# A nanobody against YozK

The nanobody covers a surface of Bacillus subtilis YozK, a DNA repair protein homolog, made up of the end of a helix, a short strand and nearby loops.

Target: MTDYSQFPRENILCVDMKSFYASVSAVAMGLNPLTCYLAVVGNTDRQGSVVLAASPALKKDFGIKTGSRLFEIPEDPRIYIVNPQMKLFIRVSTEITKLFYRFVPEKCVHTYSID

Starting nanobody: QVQLVESGGGLVQAGGSLRLSCAASGRINSKSNVGWYRQAPGKQRELVAAIVMVGRIEYGDFVKGRFTISRGNAKNTVYLQMNSLSVEDTAVYYCAAGNNVIMPGEEVSEDDFDYWGQGTQVTVSS

A model of the two together, with the target as the first chain:
Amino acid sequence: MTDYSQFPRENILCVDMKSFYASVSAVAMGLNPLTCYLAVVGNTDRQGSVVLAASPALKKDFGIKTGSRLFEIPEDPRIYIVNPQMKLFIRVSTEITKLFYRFVPEKCVHTYSID
Amino acid sequence: QVQLVESGGGLVQAGGSLRLSCAASGRINSKSNVGWYRQAPGKQRELVAAIVMVGRIEYGDFVKGRFTISRGNAKNTVYLQMNSLSVEDTAVYYCAAGNNVIMPGEEVSEDDFDYWGQGTQVTVSS
Repeated sequence: MTDYSQFPRENILCVDMKSFYASVSAVAMGLNPLTCYLAVVGNTDRQGSVVLAASPALKKDFGIKTGSRLFEIPEDPRIYIVNPQMKLFIRVSTEITKLFYRFVPEKCVHTYSID
Repeated sequence: QVQLVESGGGLVQAGGSLRLSCAASGRINSKSNVGWYRQAPGKQRELVAAIVMVGRIEYGDFVKGRFTISRGNAKNTVYLQMNSLSVEDTAVYYCAAGNNVIMPGEEVSEDDFDYWGQGTQVTVSS
């Protein structure tokens, strides 16, 4: 848990969305996002395609992360490799933004690139 | 790189049975969506059966328990067992597969499948 006593007194909450799309895909499939092995890959037909997001367990156990290539993913039957679902990602991002409005004034919410 | 090859079609008398097979290659495995669609002359292509990634199975309304979709043990094979066939089941049957996420509670759509076989003809005679 981050110790916020070291930060400015303004209450700023920053949410990293990198692995979130892998978690959203997992939840959409009815899988446990913390324990499943799932990669979102831009084009599953091309071995050089980039992993756009990886589940926490996939990163921990297989070393696959955002920026990995499809050919680096082993042929393990436990691993889900899925196409990106942009409509789902946009909807979830919108709902997360709405959730933040319930905790902070609207003028205090900013969406930032995570790169 | 993904190829789907159907087999097992042919001519059968009404009341009979057929078993269709589909061999899949490439990044289609036991975790992928797979399904069977059919198209009769002059009609829209319609879902026969699908297995969604986590094992959820859907059938077209017309199936009424007569058909069963299943996966084979090896070589990423998908089967469609068709029983109690009638002349209305005459169509070209297509194997389909993909890696798109399909939400629980959403109906399976043709757009959820990126890969399609060439089709196998099934003809049911009276």

All structures, and all verdicts on binding, come from computation rather than measurement. Numbering runs sequentially along each chain, not by an antibody scheme. Each candidate is made from the reference, the best design so far, and compared with it.

## The target's strand and its flanking loops

The binder with serine in place of Asn99, in CDR3, is predicted to match the reference. Both residues make a backbone hydrogen bond to target Asn83. Serine adds contacts with target Ile81 and Val82, but binder Met103 and Pro104 leave target Ala28, perhaps cancelling the gain. Asn99 stays.

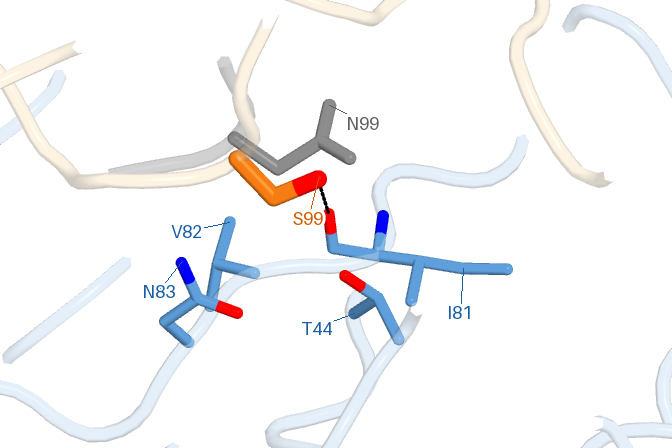
Serine (orange) in place of Asn99 (gray), with target Thr44, Ile81, Val82 and Asn83 (blue). Dashes in these pictures mark polar contacts in a single prediction; the text follows the consensus of the predictions, so the two can differ.

If the binder takes tryptophan in place of Arg27 and tyrosine in place of Lys31 in CDR1, plus isoleucine in place of Val101 in CDR3, the complex is expected to form about as readily. Tryptophan keeps target Leu70 and spreads over Thr44 to Gln47. Tyrosine, however, loses lysine's contacts with target Pro77 and Tyr80, and position 101 loses its hydrogen bond to target Gln85. The effects cannot be separated, and none of the substitutions is kept.

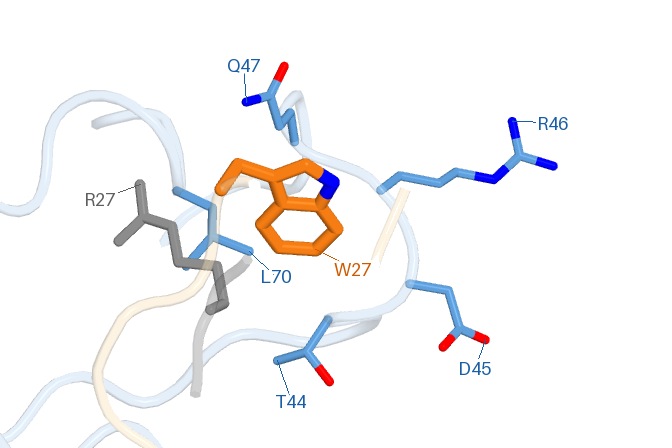
Tryptophan in place of Arg27, old binder overlaid on the new pose, with target Thr44 to Gln47 and Leu70.

## The helix end and target Tyr80

Proline in place of Met103, in CDR3, slightly boosts predicted affinity. Either residue rests against target Ala28, so the contacts do not explain the gain, though proline may stiffen the loop. This candidate becomes the reference.

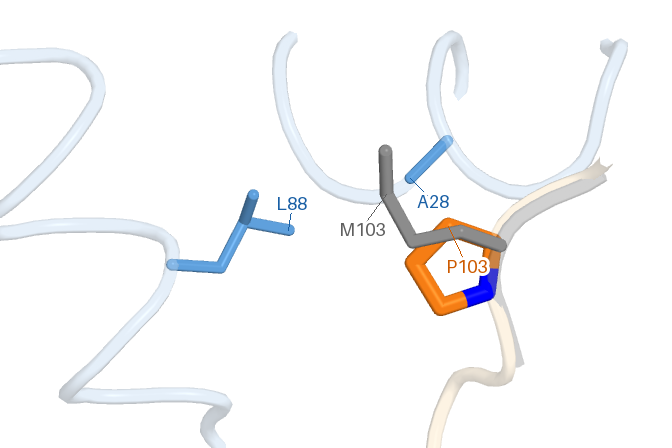
Proline in place of Met103, with target Ala28 and Leu88.

Given methionine in place of Val54, in CDR2, modelled binding stays level. Both side chains lie against target Met29, Leu31 and Tyr80, suggesting that valine already covers this hydrophobic patch adequately. Valine is retained.

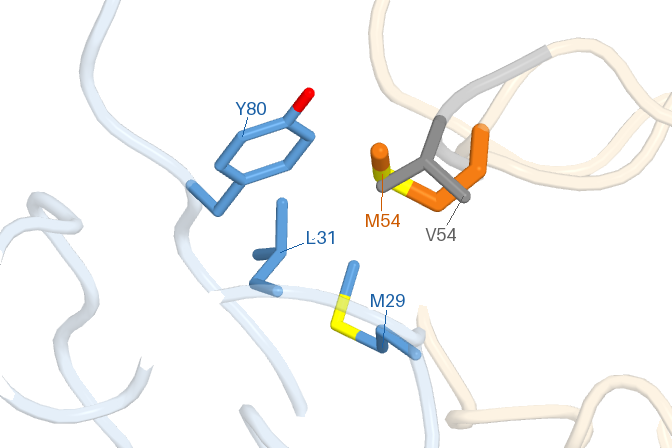
Methionine in place of Val54, with target Met29, Leu31 and Tyr80.

With phenylalanine in place of Lys31, the nanobody is predicted to bind less readily. Lysine lies against target Tyr80, whereas the candidate cannot be placed reliably, leaving its contacts unknown. Tyrosine also found no steady partner here, so an aromatic ring may fit poorly. Lys31 stays.

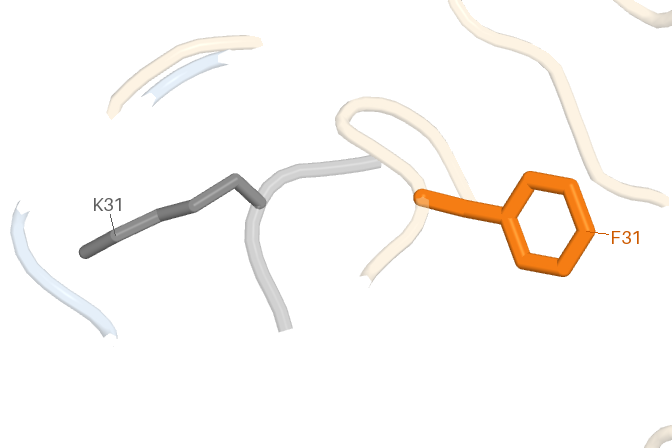
Phenylalanine in place of Lys31, with the old binder overlaid on the new pose.

## Along CDR3

Should glutamate be put in place of Asp111, computed recognition of the target continues essentially unaltered. Neither acidic side chain has a lasting target contact, which probably makes the extra length irrelevant. The reference stands.

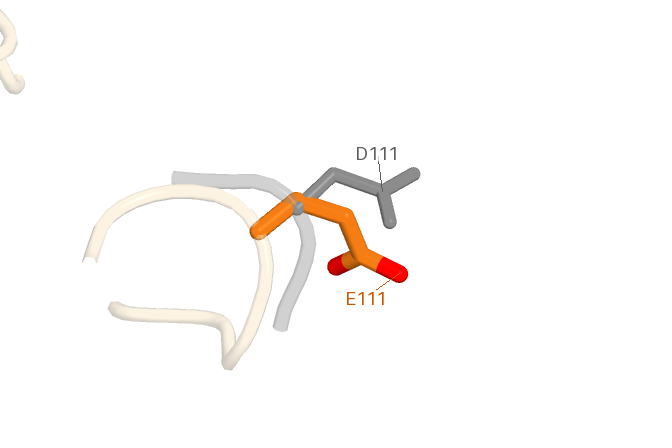
Glutamate in place of Asp111.

The binder with isoleucine in place of Pro104 is predicted to outbind the reference by a wide margin. Proline simply leans on target Ala28. Isoleucine forms a backbone-to-backbone hydrogen bond with that residue and nestles against target Met29 and Gly30.

Proline lacks a backbone NH, and the last turn of a helix exposes carbonyls that can accept one. Supplying that donor along with a hydrophobic side chain plausibly explains the gain. The substitution is carried forward.

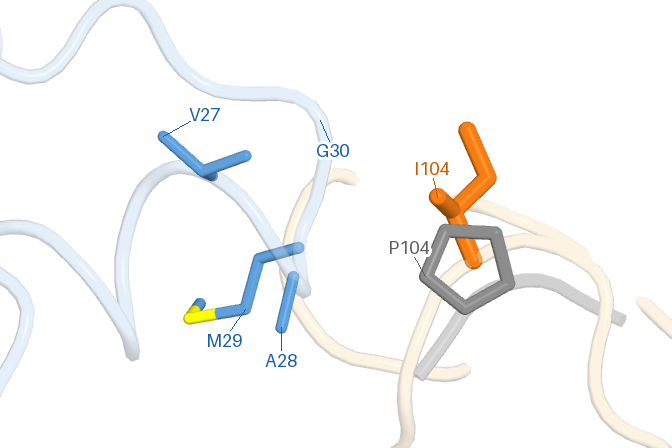
Isoleucine in place of Pro104, with target Val27, Ala28, Met29 and Gly30.

If the binder takes serine in place of Asn100, the complex is expected to form about as readily. Asparagine hydrogen-bonds to target Asn83 and touches Gln85, while serine only grazes Asn83. New hydrogen bonds from binder Lys31 and Asn99 may compensate. Asn100 remains.

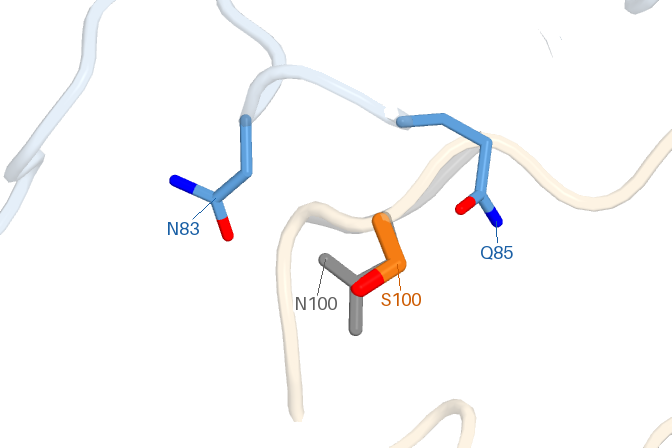
Serine in place of Asn100, with target Asn83 and Gln85.

Leucine in place of Asn100 compromises predicted affinity and is set aside. It merely brushes target Asn83 and Pro84. Serine also gave up asparagine's hydrogen bond and gained the same bonds elsewhere, so that loss alone seems insufficient. With leucine, binder Asp114 loses its bond to target Asn83 too, suggesting that nonpolar bulk disturbs this polar cluster.

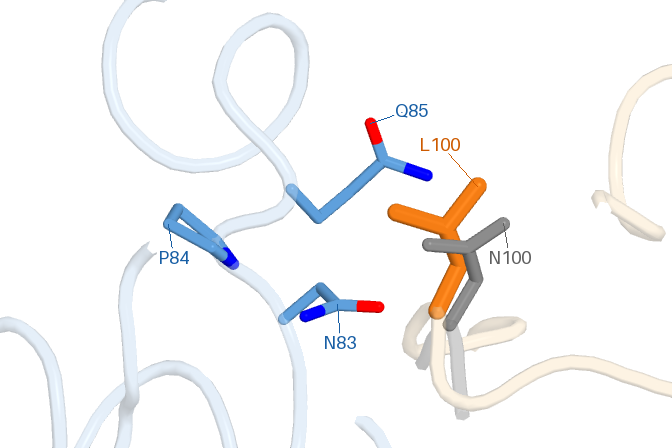
Leucine in place of Asn100, with target Asn83, Pro84 and Gln85.

## The margins of the interface

Given threonine in place of Val52 in CDR2, with isoleucine in place of Val108 and glycine in place of Ser109 in CDR3, modelled binding rises slightly. None of these positions steadily touches the target before or after, so contacts offer no explanation and no single substitution earns the credit. All three enter the reference.

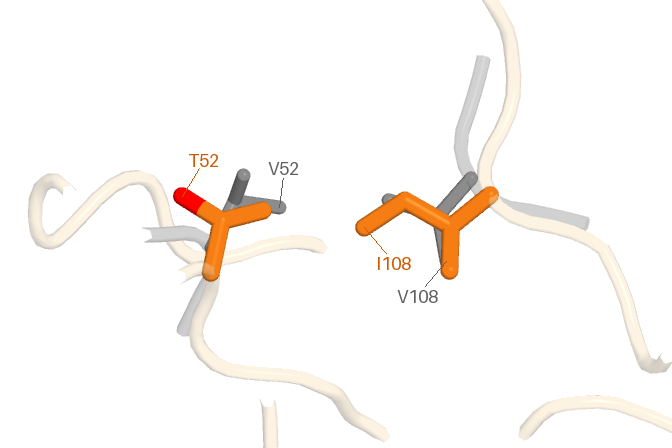
Threonine in place of Val52 and isoleucine in place of Val108.

With valine in place of Ile102, in CDR3, the nanobody is predicted to bind slightly less readily. Isoleucine skims target Ala28, and valine skims both Ala28 and Met29. The cost may be indirect, since binder Val101 and Tyr115 lose hydrogen bonds to target Gln85 and Asp45, respectively. Ile102 stays.

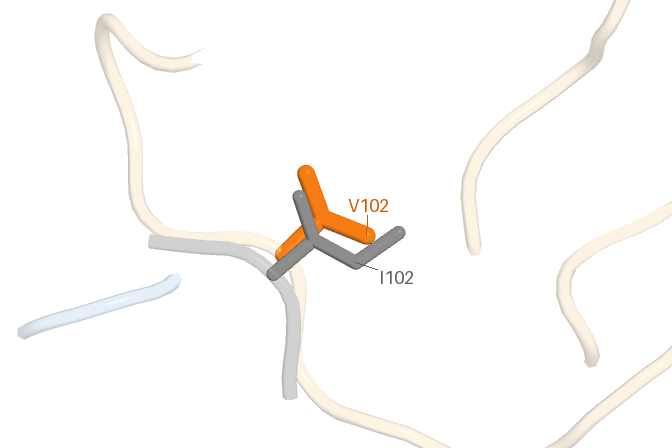
Valine in place of Ile102.

## Across the target's strand, loop and helix

Should tyrosine be put in place of Met53, in CDR2, computed recognition continues much as before. Tyrosine preserves methionine's contacts with target Met29, Tyr80 and Val82 and adds a hydrogen bond to the backbone of Ile81. Binder Arg27 and Lys31 lose packing, possibly offsetting this. Methionine is retained.

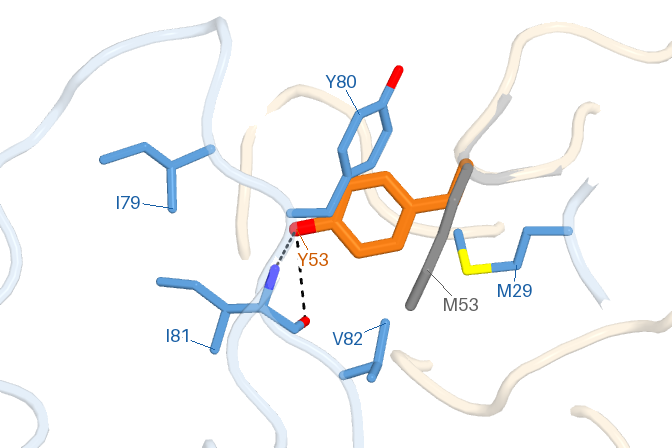
Tyrosine in place of Met53, with target Met29 and Ile79 to Val82.

The binder with asparagine in place of Arg27 is predicted to match the reference. Arginine lies along target Thr44 and Leu70, whereas the shorter amide hydrogen-bonds to the backbone of target Thr44 and Asp45. The exchange appears even, and Arg27 remains.

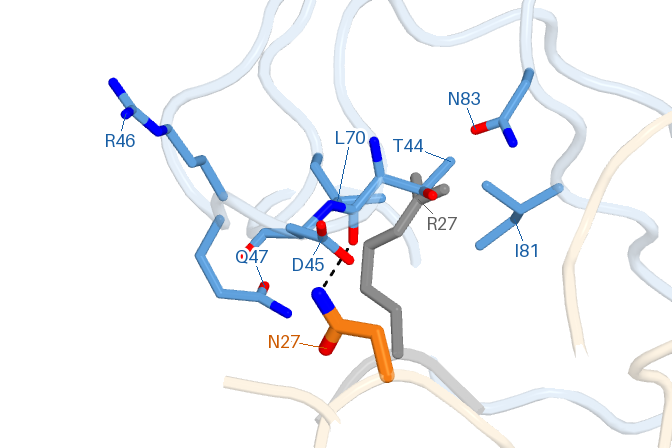
Asparagine in place of Arg27, with target Thr44 to Gln47 and Leu70.

If the binder takes asparagine in place of Val101, the complex is expected to form less readily. Valine sits among target Ser25, Met29, Val82 and Gln85, with a backbone hydrogen bond to Gln85. Asparagine bonds to the target's Ser25 backbone but loses the Val82 contact and the Gln85 bond, while binder Asp114 loses its bond to target Asn83. A polar amide probably suits this partly hydrophobic site poorly, and valine stays.

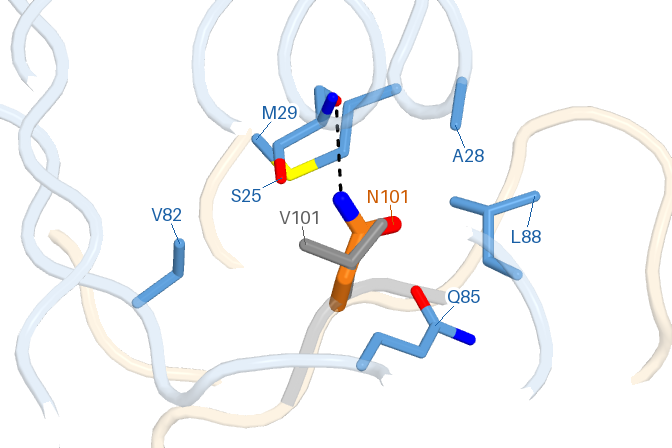
Asparagine in place of Val101, with target Ser25, Met29, Val82 and Gln85.

## What the YozK surface wants

The best design carries Thr52, Pro103, Ile104, Ile108 and Gly109. It is predicted to bind far better than the starting nanobody, with moderate confidence in the modelled interface.

Final nanobody: QVQLVESGGGLVQAGGSLRLSCAASGRINSKSNVGWYRQAPGKQRELVAAITMVGRIEYGDFVKGRFTISRGNAKNTVYLQMNSLSVEDTAVYYCAAGNNVIPIGEEIGEDDFDYWGQGTQVTVSS

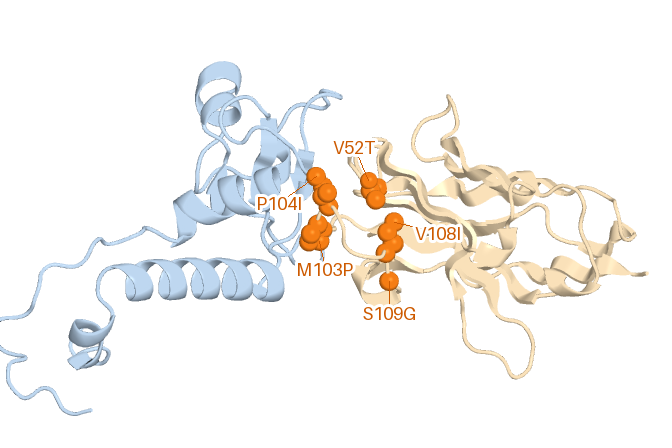
The final complex, with the target pale blue, the binder pale orange and the substituted side chains as orange spheres.

Above all, the predictions favor isoleucine at binder position 104, offering a backbone NH and nonpolar packing to the target's helix end, with a smaller benefit from proline at 103. Hydrophobic side chains at binder positions 53, 54 and 101 cover target Met29, Tyr80 and Val82, and enlarging them brings no evident gain.

Polar contacts surround this core. Binder Asn99, Asn100 and Asp114 hydrogen-bond to target Asn83, binder Tyr115 bonds to target Asp45, and binder Glu106 forms a salt bridge with target Arg91. Small polar residues suit binder positions 99 and 100, while 27 is tolerant. The predictions disfavor phenylalanine at 31, leucine at 100, asparagine at 101, proline at 104 and, mildly, valine at 102.